# Substitutions in a nanobody directed at a Jiangella XRE-family regulator

The target was a DNA-binding transcriptional regulator with an XRE-family HTH domain, from Jiangella.

Target sequence, possibly one domain of the protein: MVSAAEHPEWKRGEQIYLRERDAPWRVDEVYKDTGAFVRLSRVEPDGGVGRLRVRIEVLRAYMRAISRPQPERGVQGEFGYRLRATRVGRDISQSELAPLAGLHWTALGHIEAGRRNTSLRVLYDLADALDVAPSELLP

Starting nanobody, numbered sequentially rather than by an antibody scheme: DVQLQASGGGSVQAGGSLRLSCVASQNGIIFFLMGWYRQVPGSQRERVALIEGIFETYAGSVEGRFTISRDNAKNSIYLQMNNLKPEDSAVYYCRAPRGGEYWGQGTQVTVSS

In silico complex, binder last:
């Protein structure tokens, strides 16, 4: 049981999902000193071991950002979720990303929330700006 | 064209520290995936550390001793190398794969016993 003096969000041995429907990561270490970080590992499909390190404050913000309920769960909602998860994982703001696709940041916000449709051109521009294949953004 | 400028190498005693820097610049492009590689003469380049957005990955041999970091405003990455060992001696390179097969100018790190 985690004591009241410890941060309860992550502990060694815990499994976390960095993205919906992806394989989980095991928390290998939680380092709370200056420059606090979480070390993660998982077995990859090829049998190798994937390892990631991320600052605690950044991981907390990321998990908060991707855990918000989507307004819609259809195609637009799923696209919006995938887009948001990719953008936040790349550590880029809506105001930084939107101009690269010819959008105002508020339009990007609506797209991520599933409230606004997008064109093929915008999809491809977003995927290019995020350095991912367009298929990674599509349901 | 992408311009990669690595710096910060030098000679240190075992147990010492060095900080490498690399600037990658190209208008209209943000480099989310950048990293450090190293090469000893006669060997293949090996990946030392990568940073992809908020996530960092490390070669096992440097885990816990090296820290990669990024300053998005400057399109720069850094490699803080602590508790250096003679085995860390190599030419260190930075790379931003999205900009093609561009390599930074290598910087020599020499760690003596």
């Amino acid at each position: 049981m985690v004591s009241a003096a410890e941060h309860p969000e992550w502990k060694r041995g815990e499994q976390i999902y960095l993205r919906e429907r992806d394989a989980p990561w095991r928390v290998d270490e939680v380092y709370k000193d200056t420059g606090a970080f979480v070390r993660l590992s998982r077995v990859e499909p090829d049998g190798g071991v994937g390892r990631l390190r991320v600052r605690i404050e950044v991981l907390r913000a990321y998990m908060r950002a991707i855990s918000r309920p989507q307004p819609e769960r259809g195609v637009q909602g799923e696209f919006g979720y995938r887009l948001r998860a990719t953008r936040v994982g790349r550590d880029i703001s809506q105001s930084e990303l939107a101009p690269l696709a010819g959008l105002h940041w508020t339009a990007l916000g609506h797209i991520e929330a599933g409230r606004r449709n997008t064109s093929l051109r915008v999809l491809y521009d977003l995927a290019d700006a995020l350095d991912v294949a367009p298929s990674e953004l599509l349901p | 064209d992408v311009q990669l400028q690595a710096s910060g190498g030098g000679s240190v005693q075992a147990g010492g520290s060095l900080r490498l820097s690399c600037v990658a610049s190209q208008n209209g492009i943000i480099f989310f995936l950048m990293g450090w590689y190293r090469q000893v003469p006669g060997s293949q380049r090996e990946r030392v550390a990568l940073i992809e957005g908020i996530f960092e990955t490390y070669a096992g041999s440097v885990e816990g001793r090296f820290t990669i970091s990024r300053d998005n405003a400057k399109n720069s990455i850094y490699l803080q190398m602590n508790n250096l060992k003679p085995e860390d001696s190599a030419v260190y390179y930075c790379r931003a794969p999205r900009g093609g097969e561009y390599w930074g100018q290598g910087t020599q790190v020499t760690v003596s016993s």

All structures and binding effects described here were computed, and experiments might show something different.

## 1. G28D/G53S

In the starting design, the first parent, CDR1 residue G28 grazed target L100, and CDR2 residue G53 lay lightly against target G89, R90 and D91. Predicted affinity decreased sharply, and the parent was kept. The mutant could not be placed reliably on the target. A side chain at position 53 may have crowded the neighboring target backbone, although the new charge at 28 could also have contributed.

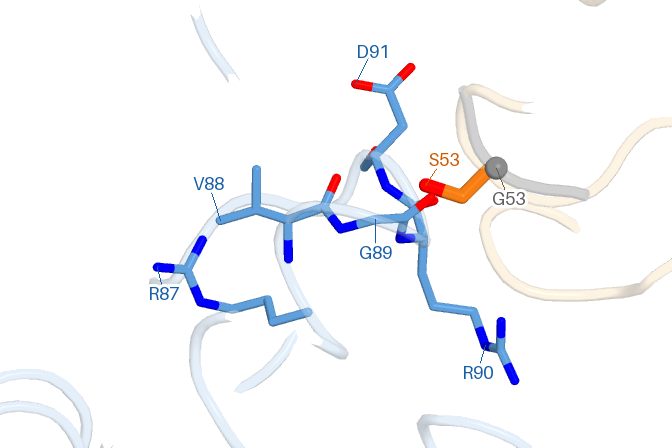
G53S overlaid on the parent's pose near target G89, R90 and D91, with the old residue gray, the new one orange and the target blue. In every panel, a dashed line is a polar contact in that particular model; some don't hold up in repeat predictions, and the text doesn't count them.

## 2. E56I/Y58R

Binder E56 engaged target R53 through a salt bridge, packing and a main-chain hydrogen bond, while binder Y58 rested against the same arginine. The substitutions caused a large decrease in predicted affinity and left the binding mode uncertain. Removing a negative charge and adding a positive one probably turned attraction to this arginine into repulsion.

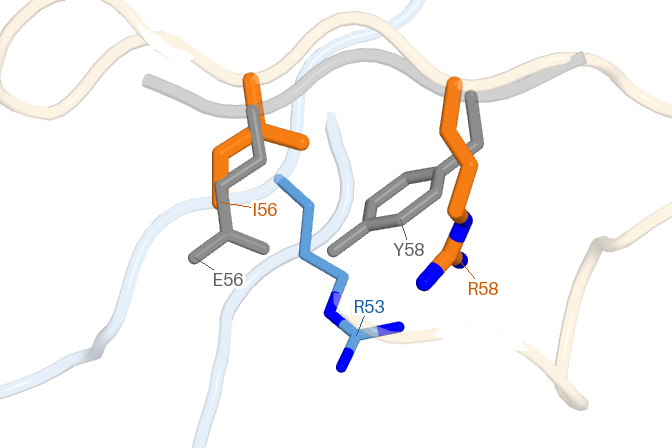
E56I/Y58R superimposed on the parent's pose beside target R53.

## 3. F55I/Y58F

The ring of binder F55 sat against target L18, L52 and V54, and that of binder Y58 against target R53. Predicted affinity decreased, and no dependable complex emerged. Isoleucine may have covered the hydrophobic patch less well than a flat ring, but its effect could not be separated from the loss of the tyrosine hydroxyl.

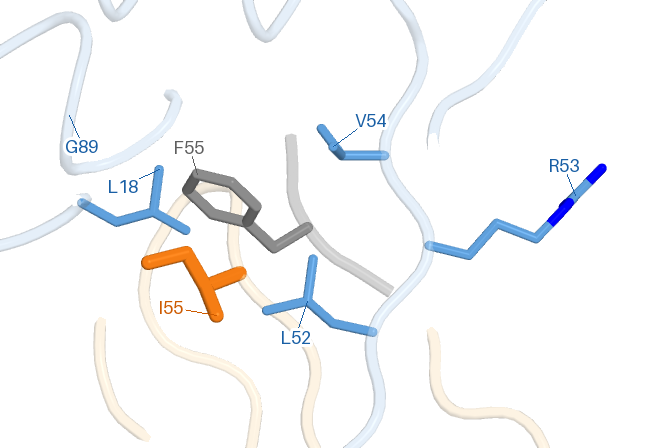
F55I among target L18, L52 and V54.

## 4. I30R/G53H

Binder I30 made a nonpolar contact with target I92, and binder G53 skimmed target G89 to D91. This mutant showed a steep decrease in predicted affinity, with no well-defined placement. Histidine plausibly needed more room than the glycine site offered, while the part played by the arginine remained unclear.

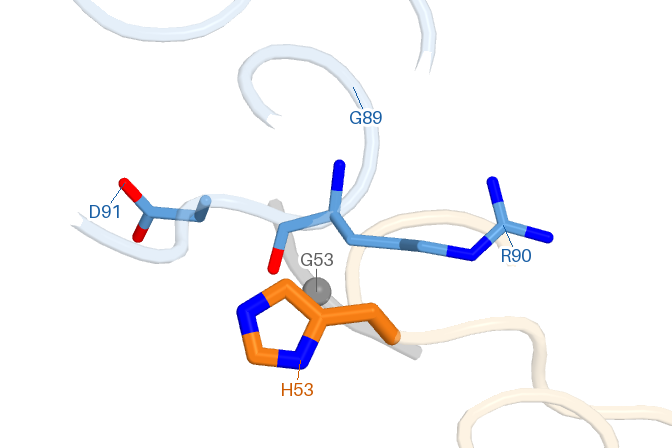
G53H next to target G89, R90 and D91.

## 5. G53S/I54F

Beside the lightly contacting G53, binder I54 nestled among target V54, V58, Y62, G89 and D91, its backbone hydrogen-bonded to that of G89. Enlarging both residues greatly decreased predicted affinity. The new contacts could not be established, but added bulk in so closely surrounded a segment may have prevented CDR2 from seating.

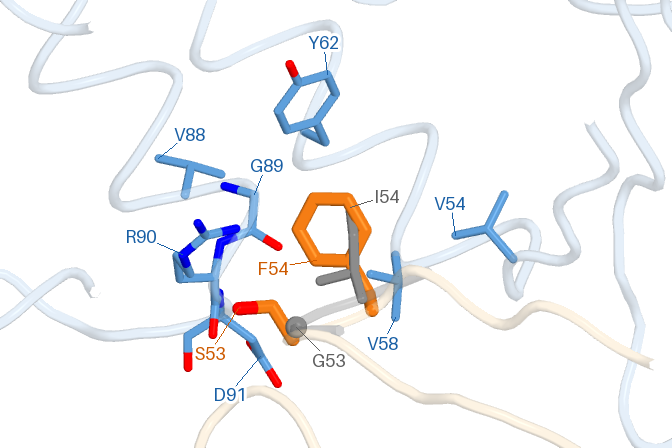
G53S/I54F on the parent's pose, with target V54, V58, Y62 and V88 to D91.

## 6. E56P/T57F

Binder E56 paired with target R53 through both backbone and side chain, whereas binder T57 only brushed target R51 and L52. A large decrease in predicted affinity followed, and the mutant's orientation was unresolved. Proline lacks both an amide hydrogen and a charge, so it probably disrupted pairing with this target strand. The bulky phenylalanine may have added strain.

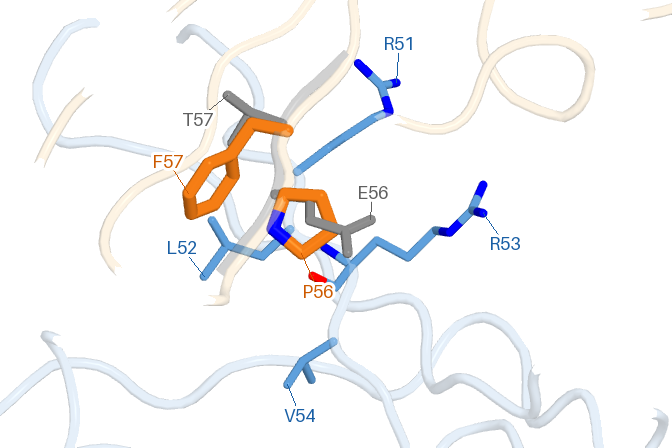
E56P/T57F overlaid on the parent's pose along target R51 to V54.

## 7. F32Y/I54L

Binder F32 leaned on target R90, I92 and L130, while binder I54 occupied the site around target V54, V58 and Y62. Both substitutions were chemically conservative. Predicted affinity decreased strongly, and no reliable interface was obtained. The site may have required isoleucine's particular branching, or the added hydroxyl may have been hard to accommodate.

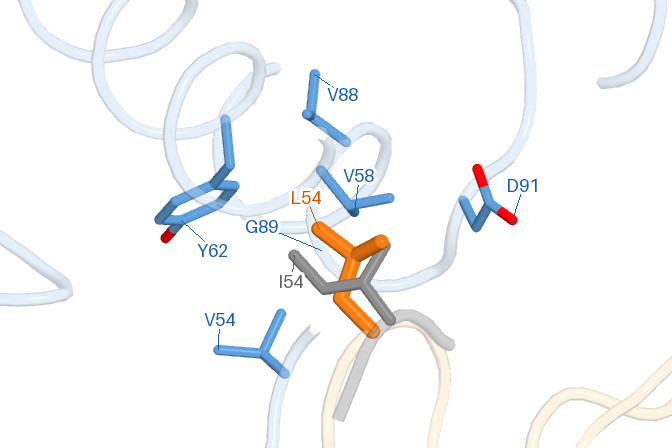
I54L on the parent's pose amid target V54, V58, Y62 and G89.

## 8. F31R/G99R

Neither F31 in CDR1 nor G99 in CDR3 had a persistent contact with the target. With arginine at both positions, predicted affinity increased, and this mutant became the parent.

Binder R99 formed salt bridges with target D128 and D131 and a hydrogen bond to the D128 backbone, while binder R31 only grazed target R90 and I92. Binder F32 shifted from target R90, I92 and L130 onto D131. Hydrogen bonds also appeared between the binder L33 backbone and target D131, and between binder T57 and the target R51 backbone. Charge complementarity with the acidic patch was a likely source of the gain, although neither arginine was tested alone.

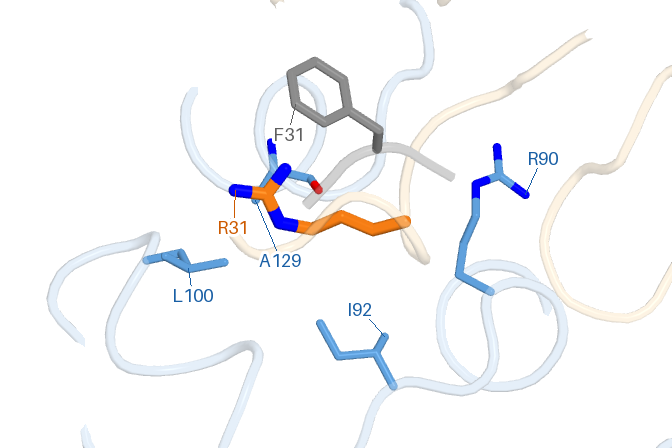
F31R near target R90, I92, L100 and A129, with the previous binder overlaid on the new pose.

## 9. F55Y/R99P

Binder F55 covered target L18, L52 and V54, and the newly acquired R99 bridged target D128 and D131. Replacing them produced a large decrease in predicted affinity, without a trustworthy model of the complex. Proline could not supply the salt bridges, and tyrosine may have pushed a polar group into nonpolar surroundings.

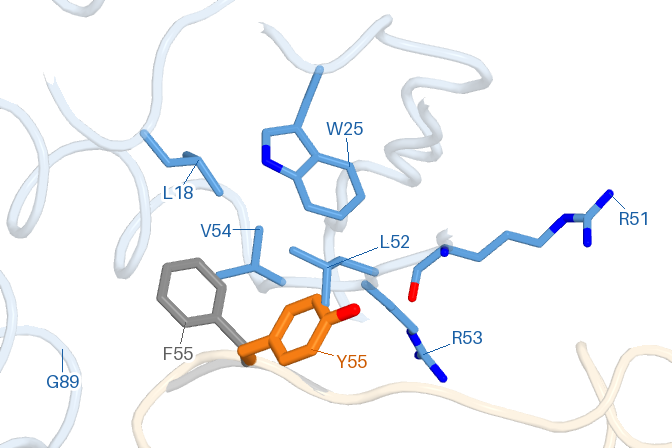
F55Y superimposed on the parent's pose near target L18, W25, L52 and V54.

## 10. G53S/R98K

Binder G53 lightly touched target G89 and R90. Binder R98 lay against target D131 and hydrogen-bonded to its backbone, but also sat near the like charge of target R90. Predicted affinity decreased sharply, and the bound geometry was uncertain. Lysine would have retained any repulsion while offering fewer hydrogen-bond donors, and serine may again have crowded position 53.

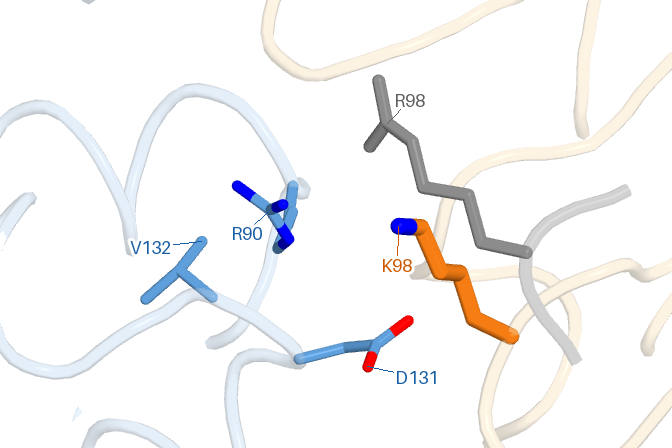
R98K beside target R90, D131 and V132.

## 11. F55L/R99G

These substitutions replaced the binder's ring on target L18, L52 and V54 and reverted the arginine that paired with target D128 and D131. The decrease in predicted affinity was large. No clear binding mode remained, consistent with lost charge pairing, a poorer fit of leucine to the hydrophobic patch, or both.

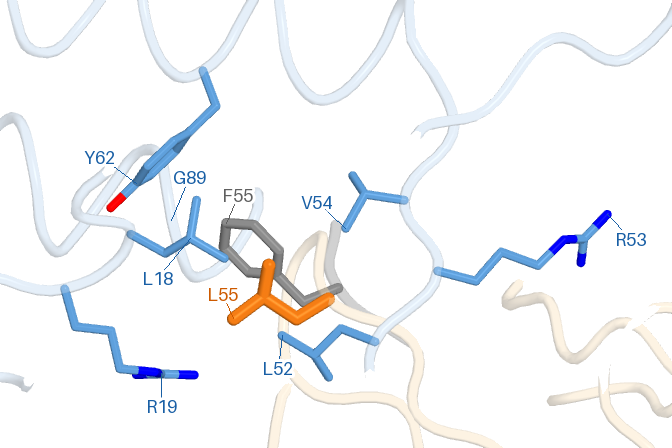
F55L with target L18, L52, V54 and Y62.

## 12. G53D/Y58V

In the parent, G53 made glancing contact with target G89 and R90, and Y58 supported target R53. The mutant's predicted affinity decreased greatly, and its contacts could not be assigned. Aspartate might have attracted target R90, yet it fared as serine and histidine had, suggesting that space mattered more than charge here. Valine may also have been too short to reach target R53.

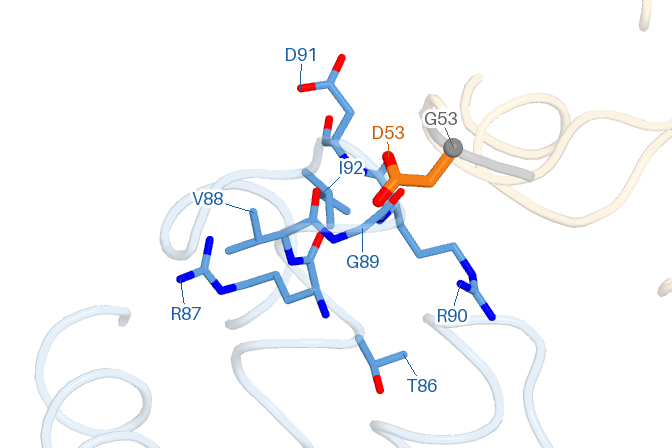
G53D on the parent's pose against target T86 to I92.

## 13. L33T/R98N

Binder L33 hydrogen-bonded through its backbone to target D131. Binder R98 contacted the same aspartate while lying close to positively charged target R90. Predicted affinity increased greatly, and both substitutions were carried forward.

Binder T33 preserved the backbone bond and added a hydrogen bond to target R90. Binder N98 still packed against and hydrogen-bonded to target D131, although binder E52 lost its packing on target R90. The pair probably made the surroundings of that arginine more hospitable by removing a like charge and supplying a polar partner. Their separate contributions were unknown.

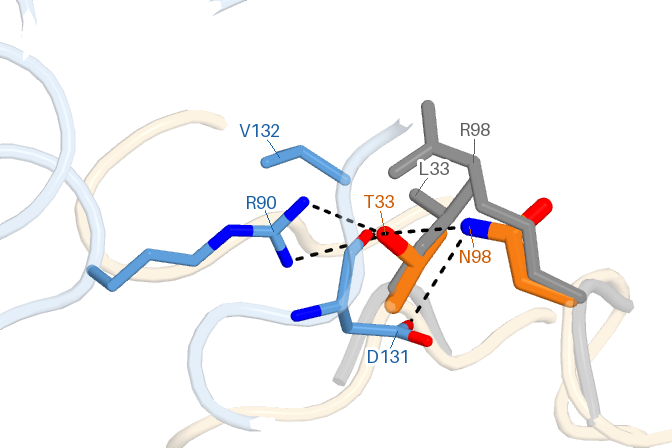
L33T/R98N around target R90, D131 and V132.

## 14. I54V/F55E

Together, binder I54 and F55 covered a largely nonpolar surface including target L18, L52, V54, V58 and Y62. Their replacement steeply decreased predicted affinity and gave no settled arrangement of the two proteins. Valine probably underfilled its site, while glutamate would have been costly to bury among hydrophobic side chains.

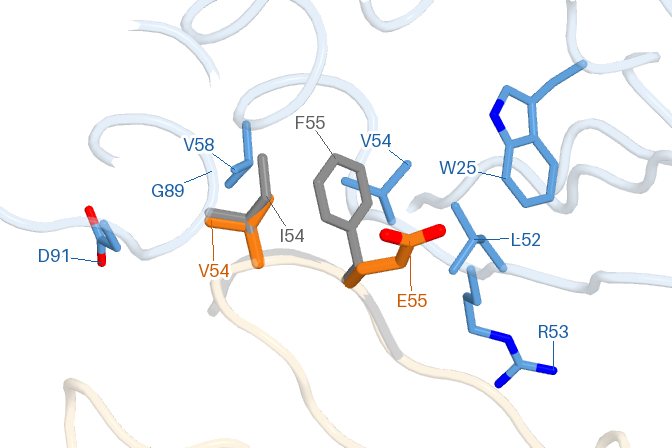
I54V/F55E overlaid on the parent's pose near target W25, L52, V54 and V58.

## 15. I30S/E52W

By this stage binder I30 had no lasting target contact, and binder E52 only skirted target G89 and R90. The substitutions brought an increase in predicted affinity, making this mutant the new parent.

Binder W52 packed against target L52 and R90, while binder S30 touched R90 lightly. Binder R31 gained a hydrogen bond to the target D128 backbone, and binder F55 reached target G89, but a salt bridge between binder R70 and target D91 was lost. The broad indole plausibly helped by spanning the target's strand and helix, though serine may also have allowed CDR1 to settle.

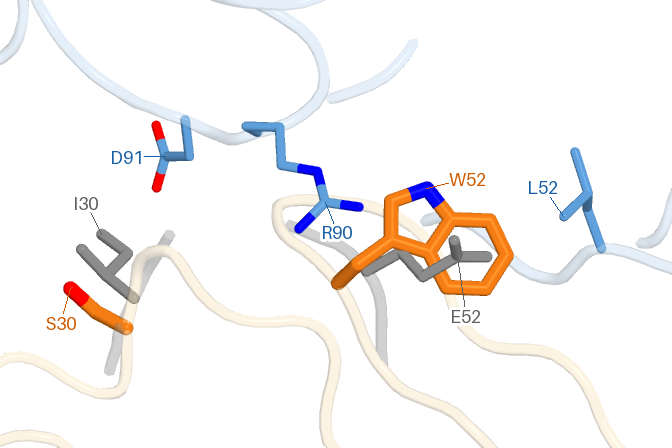
I30S/E52W with target L52, R90 and D91.

## 16. W52Y/F55M

Binder W52 spanned target L52 and R90, and binder F55 contacted target L18, L52, V54 and G89. There was a large decrease in predicted affinity. Tyrosine retained target L52 but lost R90, and methionine retained the hydrophobic patch but lost target G89. Both had thus let go of the same target helix, suggesting that reaching it was important.

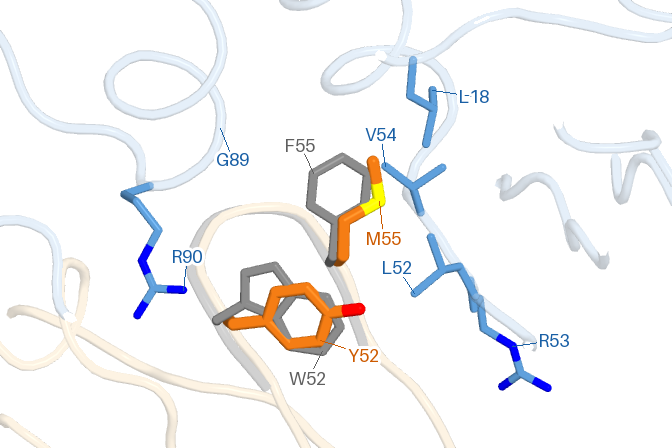
W52Y/F55M among target L18, L52, V54, G89 and R90.

## 17. R31F/T33L

Binder R31 now lay along target I92, L100 and A129, hydrogen-bonding to the D128 and A129 backbones and, through its own backbone, to target R90. Binder T33 bonded to target R90 and D131. Restoring the original residues strongly decreased predicted affinity and left the complex poorly defined. Neither nonpolar side chain could form hydrogen bonds, which likely loosened CDR1.

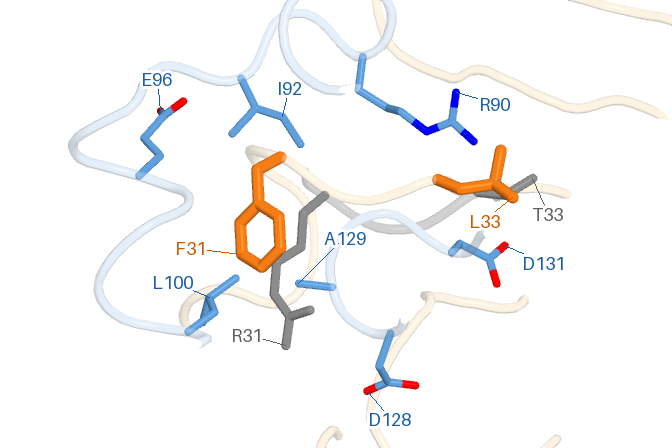
R31F/T33L near target R90, I92, L100, D128, A129 and D131.

## 18. Y58A/R99Y

Binder Y58 rested on target R53, and binder R99 paired with target D128 and D131. Predicted affinity decreased, so the parent was retained. Neither new residue kept a consistent target contact, and binder N98 lost its hydrogen bond to the target D131 backbone. Binder E56 gained packing against target R53, apparently too little to offset the missing ring and salt bridges.

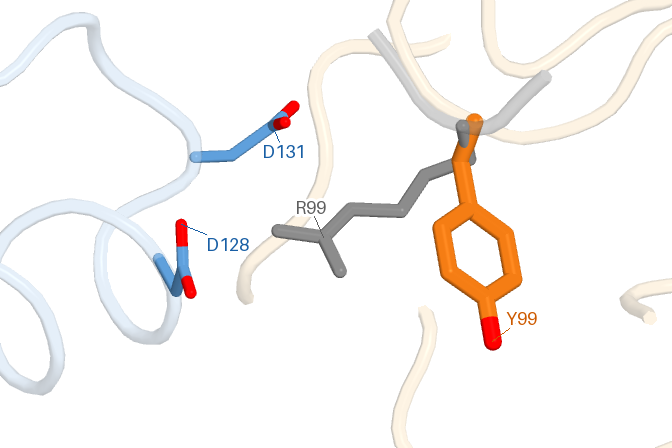
R99Y beside target D128 and D131.

## The resulting design and the target's preferences

The best design combined F31R/G99R, L33T/R98N and I30S/E52W. Its interface was confidently modelled, and its predicted affinity was far above that of the starting nanobody.

Final sequence: DVQLQASGGGSVQAGGSLRLSCVASQNGISRFTMGWYRQVPGSQRERVALIWGIFETYAGSVEGRFTISRDNAKNSIYLQMNNLKPEDSAVYYCRAPNRGEYWGQGTQVTVSS

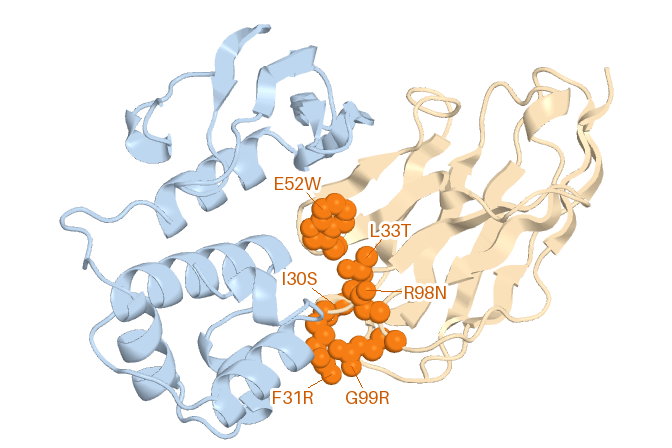
The final complex, with the target pale blue, the binder pale orange and the substituted side chains as orange spheres.

The predictions favored a closely fitted hydrophobic center in CDR2: tryptophan at 52 spanning target L52 and R90, glycine at 53, isoleucine at 54 against target V54, V58 and Y62, and phenylalanine at 55 over target L18, L52 and V54. Alongside it, an acidic residue at 56 and tyrosine at 58 held target R53, binder T57 bonded to the target R51 backbone, and framework E63 paired with target R39.

In CDR1 and CDR3, the preference was mainly polar. Arginine at 31 reached the backbone of target D128 and A129, and arginine at 99 matched the charges of target D128 and D131. Neutral hydrogen-bonding residues, threonine at 33 and asparagine at 98, suited the region around target R90 and D131, with binder F32 packed against the aspartate.

Because substitutions came in pairs, preferences at single positions remained inferences. With that limit, the predictions argued against adding a side chain at binder position 53, reshaping 54 or 55 even conservatively, interrupting the backbone pairing at 56, placing positive charge at 58 or 98 beside the target's arginines, or removing it from 99.